The starting design is a 125-residue nanobody directed at FK506-binding protein 1 from Aspergillus oryzae, and the model cannot place it on that target with confidence. Nothing was tested in the laboratory: all structures and effects on binding are computed.

Target sequence: MGVERKIITRGSGPSPASGDKVSIHYTGWIYDPKKANKGFQGKQFDSSRSPGRGPLVVNIGQGKVIKGWDEGVMQMSLGEKSTLTITPDYGYGDKAAGKIPANSTLIFEVELLKIN

Starting nanobody: QVQLQESGGGLVQAGGSLRLSCTTSGFTLDIYVLSWFRQAPGEEREFVGAIIWSDGSTYYADSVKGRFTISRDNAKNTFYLQMNSLKTEDTAVYYCAAAPLLYVNRRSPENYNYWGQGTQVTVSS

Computed backbone of the complex, before any changes:
Amino acid sequence: MGVERKIITRGSGPSPASGDKVSIHYTGWIYDPKKANKGFQGKQFDSSRSPGRGPLVVNIGQGKVIKGWDEGVMQMSLGEKSTLTITPDYGYGDKAAGKIPANSTLIFEVELLKIN
Amino acid sequence: QVQLQESGGGLVQAGGSLRLSCTTSGFTLDIYVLSWFRQAPGEEREFVGAIIWSDGSTYYADSVKGRFTISRDNAKNTFYLQMNSLKTEDTAVYYCAAAPLLYVNRRSPENYNYWGQGTQVTVSS
Repeated sequence: MGVERKIITRGSGPSPASGDKVSIHYTGWIYDPKKANKGFQGKQFDSSRSPGRGPLVVNIGQGKVIKGWDEGVMQMSLGEKSTLTITPDYGYGDKAAGKIPANSTLIFEVELLKIN
Repeated sequence: QVQLQESGGGLVQAGGSLRLSCTTSGFTLDIYVLSWFRQAPGEEREFVGAIIWSDGSTYYADSVKGRFTISRDNAKNTFYLQMNSLKTEDTAVYYCAAAPLLYVNRRSPENYNYWGQGTQVTVSS
């Protein structure tokens, strides 16, 4: 399935088109099948909300970020907060990336703050 | 507050060597790609090389392969550019930069969120 989106907070504005500049707050965890009672959120590997950080700003749909983000974020509405569950082929694939083991399913909580 | 700071620039003779350092603070480095760029007068910033902090894998621009090596010191949150067999065309301001692993195109300066102030490297003939 690649990327599955579950809405936490509804948005009320438009969705980004390919090439739009988006501002996003996010937190990422490694999927842990043993953590069903926590939405499968395993070890946290990143957050834009950490002290000294700000929103990620990127042109979406252009292959600049992992595929699960390119597809998942373009489905979101402005102001929406959602969980994106991303299979490895839409994430970092079969190679480890920092704290993220090879073949990891990822869980992101994503908030779309701004389009252009 | 996140910061990057270069050091180790200077004047060096052609054929010589120089090592640059980039000290980082305020980063959770294992989710970042750390890179060196350089800019000669009147030119755009040019990719030199990068290290994926977590596994230490490195990659380089073709123009510097075999001459430049990137390494890291996990305990000091510092990474290095070892420049050997320097040529006058290596003269530039060298910058270190950081971007999240989320980014897949790591050779473009527009994809880097954090930059150091730069350090001058001058290679004389």

Residues are numbered sequentially along each chain, not by an antibody scheme. Edits are always in the binder, whose recognition loops are CDR1, CDR2 and CDR3.

## Round 1

What does Tyr32Trp in CDR1 do?

Predicted affinity rises, and this becomes the working design. The nanobody now has a defined position, with Trp32 against target Arg53. The larger ring probably offers arginine a broader surface to lie on.

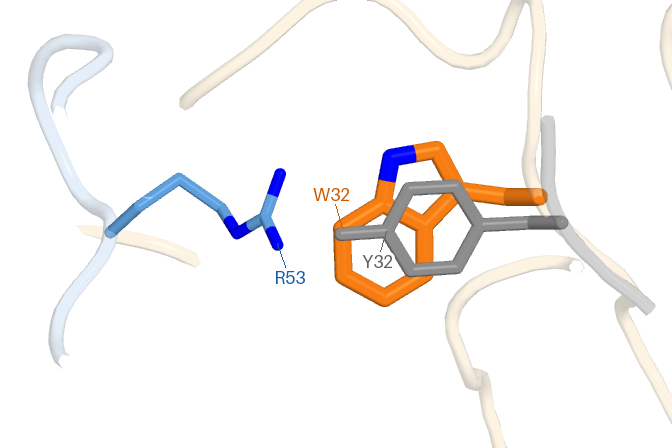
Tyr32Trp beside target Arg53, with the old side chain gray, the new one orange and the target blue. Dashes in these pictures mark polar contacts in a single prediction; some don't hold up in repeat predictions, and the text doesn't count them.

## Round 2

How does Leu101Arg in CDR3 fare?

It is predicted to bind worse and is dropped. Leu101 rests against target Tyr92 and Ala97, whereas with arginine the binder's placement becomes uncertain. A charge may suit this largely nonpolar patch poorly.

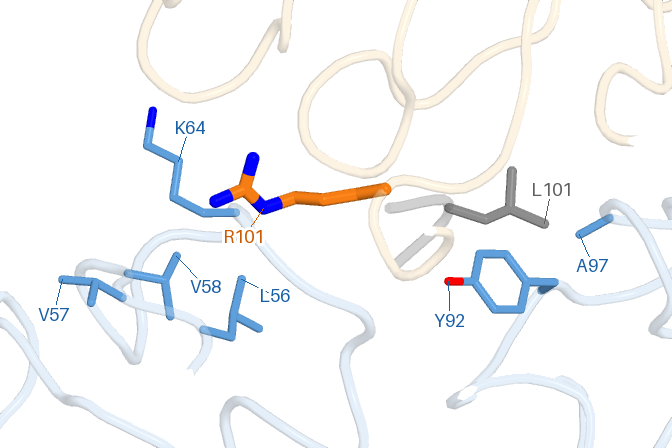
Leu101Arg with target Tyr92, Ala97 and nearby residues.

## Round 3

What follows from pairing Ile31Asp in CDR1 with Ile52Ser in CDR2?

Predicted affinity is about unchanged, and neither edit is kept. Position 31 retains target Phe45 but loses Asp46, while position 52, previously without a steady partner, grazes target Gly98. Contacts also shift elsewhere, so gains and losses may cancel.

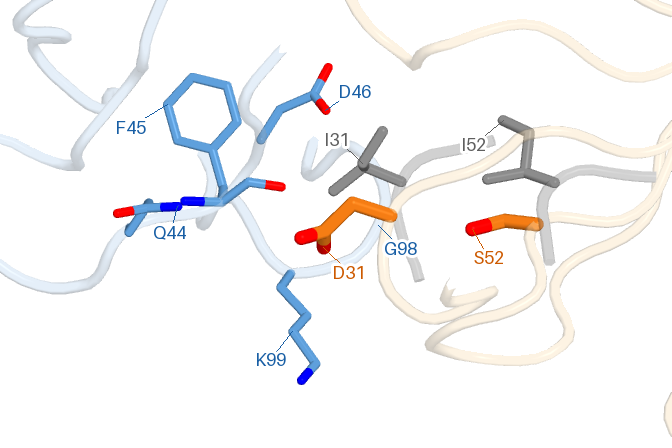
Ile31Asp and Ile52Ser with target Gln44, Phe45, Asp46, Gly98 and Lys99.

## Round 4

What about Asp55Met in CDR2 with Val104Met in CDR3?

The pair is disfavored by the calculation and set aside. Asp55 only skimmed the target, but Val104 lay against target Lys64, Val65 and Ile66, sharing a backbone hydrogen bond with Lys64. The variant cannot be placed reliably. Crowding at 104 is plausible, though neither edit is tested alone.

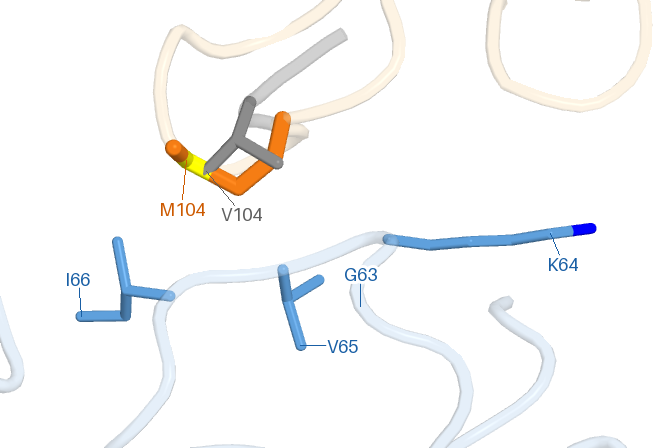
Val104Met with target Gly63, Lys64, Val65 and Ile66.

## Round 5

Does Asn113Gln in CDR3 make a difference?

It gives a slightly better predicted binder and is carried forward. Asn113 had no consistent contact, while glutamine hydrogen-bonds to the backbone of target Pro55. One more methylene apparently brings the amide within reach.

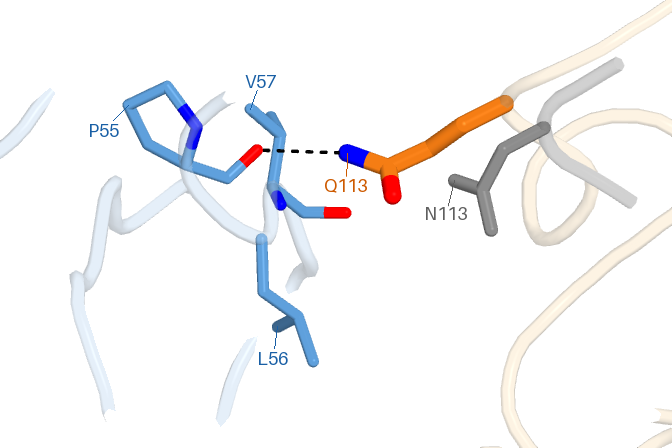
Asn113Gln with target Pro55, Leu56 and Val57.

## Round 6

What is the effect of Asp30Gln in CDR1?

Predicted affinity probably falls, so Asp30 stays. Its salt bridge with target Lys99 gives way to a faint contact with Gly98, suggesting that negative charge is useful here.

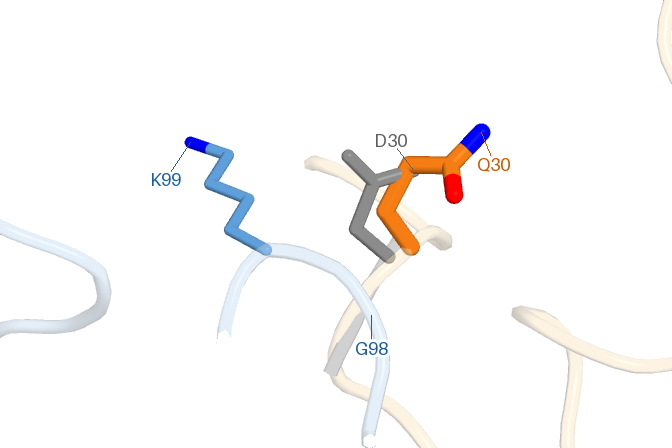
Asp30Gln with target Gly98 and Lys99.

## Round 7

How does the model respond to Tyr103Phe in CDR3?

The edit is predicted to be helpful and joins the working design. Both rings contact target Leu56, Val58 and Val65, but phenylalanine gives up tyrosine's hydrogen bond to the Val57 backbone. In such greasy surroundings, that bond may not repay the cost of stripping water from the hydroxyl.

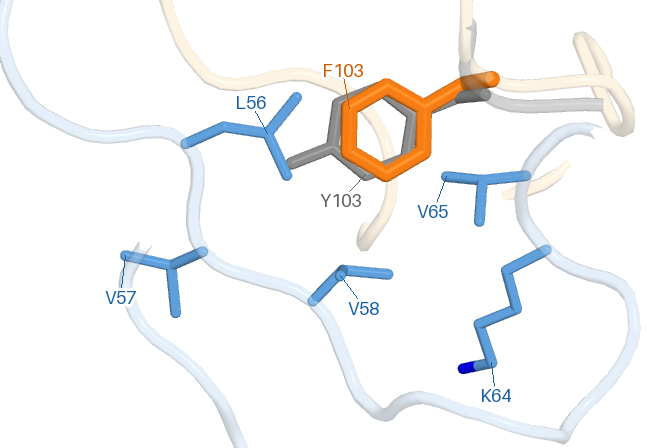
Tyr103Phe with target Leu56, Val57, Val58, Lys64 and Val65.

## Round 8

What happens when CDR3 takes both Leu101Trp and Tyr114Glu?

The variant is a far poorer predicted binder and is discarded. Trp101 keeps target Tyr92 and Ala97 and adds Ile100, while position 114 goes from brushing target Gly52, Arg53 and Gly54 to brushing only Arg53. Binder Val104 loses target Val65 and Ile66. The loop may be displaced, and either edit could be responsible.

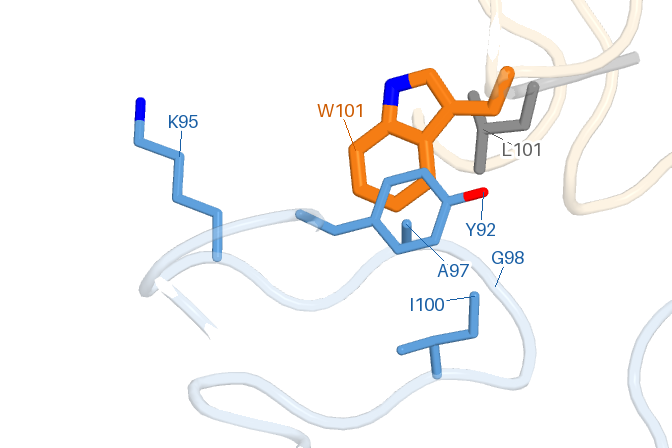
Leu101Trp with target Tyr92, Lys95, Ala97, Gly98 and Ile100.

## Round 9

Where do Thr28Asp in CDR1 and Asn111Asp in CDR3 lead?

Predicted affinity rises sharply, and both are kept. Thr28 had no steady partner, and Asn111 hardly reached target Lys64. Now Asp28 forms a salt bridge with target Lys99, and Asp111 forms one with Lys64. Pairing these lysines with acids likely explains the gain, though this round cannot divide the credit.

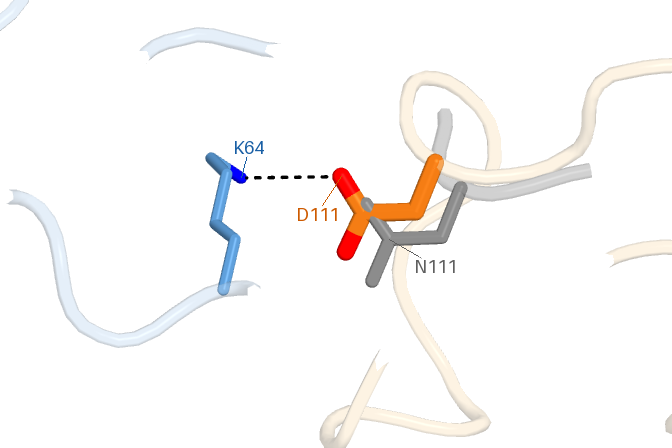
Asn111Asp with target Lys64.

## Round 10

What does Ser54Ala in CDR2 do?

It is predicted to be harmless but brings no clear gain, so serine remains. Either residue only grazes target Gly98, which suggests that the hydroxyl contributes little.

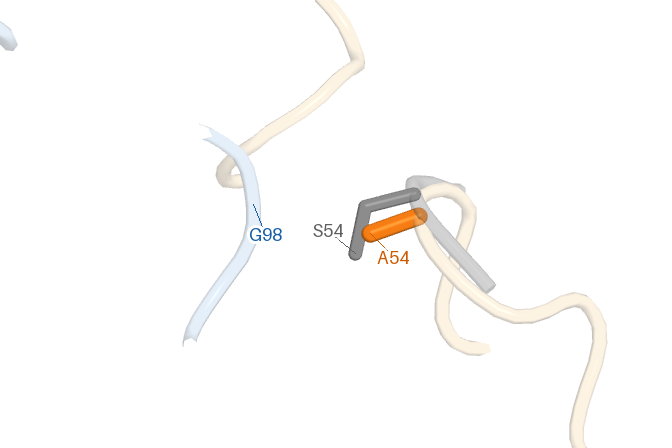
Ser54Ala with target Gly98.

## Round 11

How does Val104Trp in CDR3 fare?

It is strongly disfavored by the calculation, and valine stays. Tryptophan preserves valine's contacts and adds target Tyr92. However, binder Asp111 no longer nestles against target Lys64, and binder Tyr114 loses its packing with target Arg53 and its hydrogen bond to Gly54. The bulky ring may fit only at the expense of the rest of CDR3.

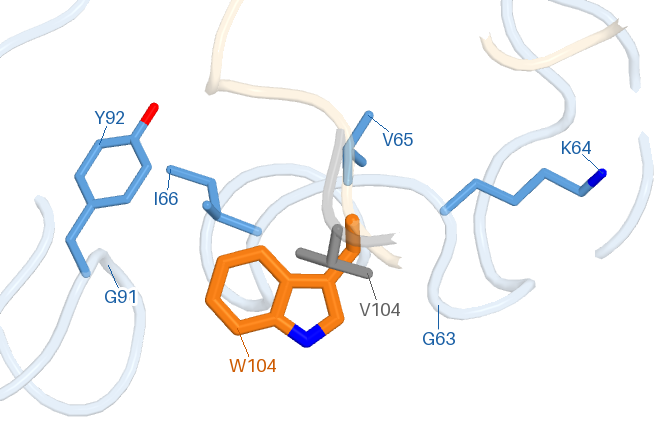
Val104Trp with target Gly63 to Ile66, Gly91 and Tyr92.

## Round 12

What is the effect of Ser54Leu in CDR2?

Predicted affinity falls steeply, and the edit is dropped. Leucine presses against target Gly98 and Lys99, where serine made only a glancing contact with Gly98. Meanwhile binder Asp30 loses Gly98 and its hydrogen bond to the Lys99 backbone. Since alanine was tolerated, size is the likely problem.

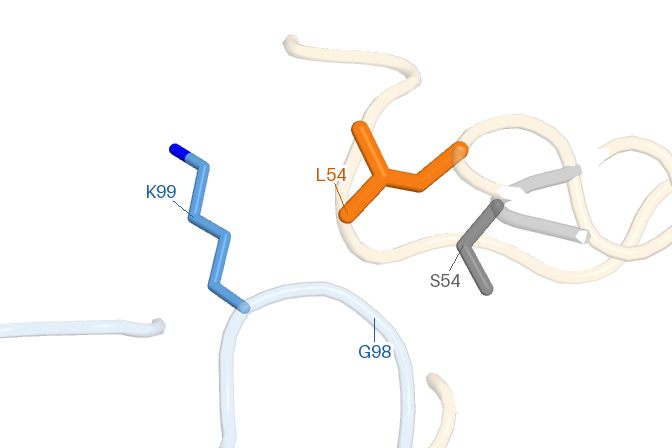
Ser54Leu with target Gly98 and Lys99.

## Round 13

Does Ile31Leu in CDR1 make a difference?

It is predicted to bind worse, so isoleucine is retained. The side chain trades target Asp46 for Phe45, Lys99 and Ile100. These contacts do not readily explain the decline.

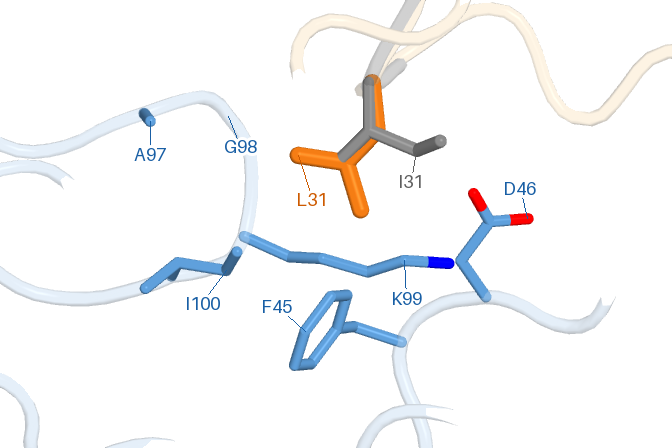
Ile31Leu with target Phe45, Asp46 and Ala97 to Ile100.

## Round 14

What follows from Asp111Asn in CDR3?

The edit is predicted to be harmful and is not kept. The salt bridge to target Lys64 dwindles to a light touch, and binder Asp30 replaces Asp28 as the charged partner of target Lys99. Undoing half of round 9 indicates that Asp111 contributes in its own right, probably through its charge.

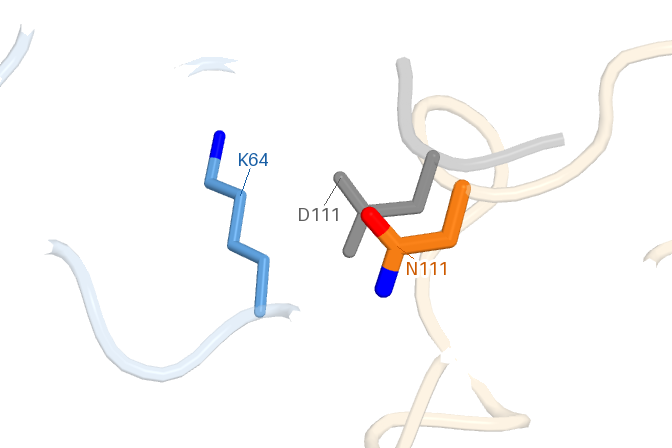
Asp111Asn with target Lys64.

## Round 15

How does the model respond to Ala99Leu in CDR3?

The variant is predicted to bind better and becomes the working design. Neither side chain contacts the target steadily. Elsewhere, binder Phe103 gains contact with target Lys64, and binder Asn105 and Gln113 gain hydrogen bonds to the backbones of target Lys64 and Pro55, respectively, although other hydrogen bonds are lost. Leucine may act indirectly by supporting the loop's shape.

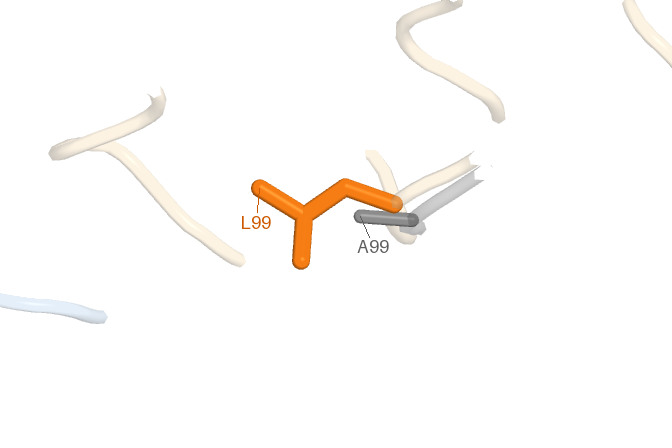
Ala99Leu, with no target residue near enough to draw.

## Round 16

What does Gln113Leu in CDR3 do?

It gives a much poorer predicted binder, so glutamine stays. Leucine still touches target Leu56 but cannot make glutamine's hydrogen bonds to the Pro55 and Val57 backbones. Binder Asn105 also loses its bond to target Lys64. Together with round 5, this suggests that the position needs both reach and a polar tip.

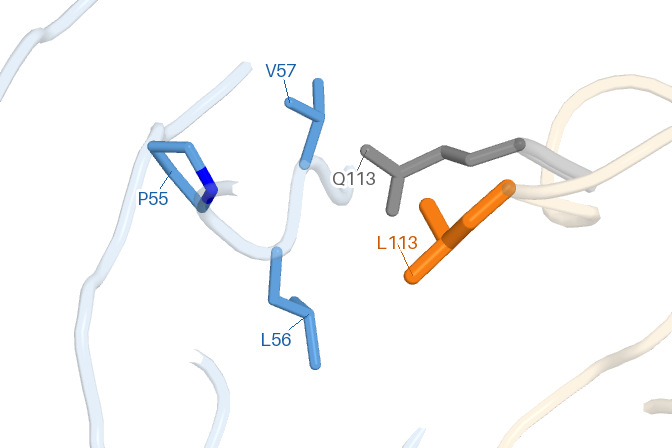
Gln113Leu with target Pro55, Leu56 and Val57.

## The resulting design

The best design in the series is that of round 15, carrying Thr28Asp, Tyr32Trp, Ala99Leu, Tyr103Phe, Asn111Asp and Asn113Gln. It is predicted to bind far better than the start, and its interface is modelled with confidence.

Final nanobody: QVQLQESGGGLVQAGGSLRLSCTTSGFDLDIWVLSWFRQAPGEEREFVGAIIWSDGSTYYADSVKGRFTISRDNAKNTFYLQMNSLKTEDTAVYYCAALPLLFVNRRSPEDYQYWGQGTQVTVSS

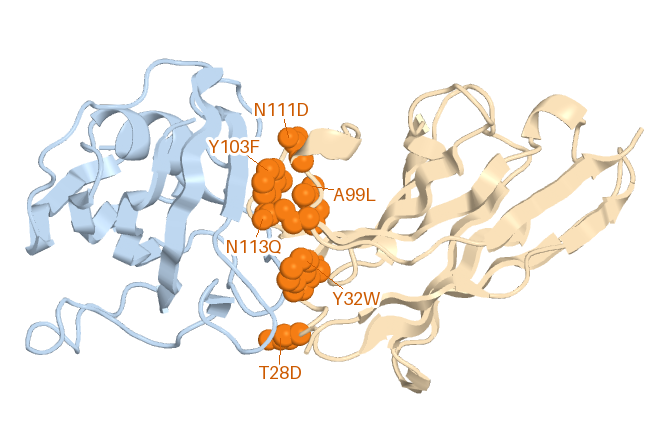
The whole final complex, with the target pale blue, the binder pale orange and side chains that differ from the start as orange spheres.

## What this target wants

The predictions favor a hydrophobic CDR3 core with leucine at 101 and 102, phenylalanine at 103 and compact valine at 104. Leu102, which was never varied, sits among target Val65, Ile66, Trp69 and Phe108, while Phe103 covers target Leu56, Val58 and Val65. Backbone hydrogen bonds tie binder positions 102, 104 and 105 to target Ile66 and Lys64.

Around this core, they favor acids facing the target's lysines, with binder Asp111 at Lys64 and, less certainly, Asp28 and Asp30 near Lys99. They also favor Trp32 against target Arg53, Gln113 reaching the target backbone, isoleucine over leucine at binder position 31, and leucine at binder position 99.

The changes they disfavor include bulk at 54 or 104, arginine at 101, loss of the charge at 111 and a nonpolar side chain at 113. Extra contacts are a poor guide on their own: several larger side chains touch more of the target while their neighbors lose contact and predicted affinity falls.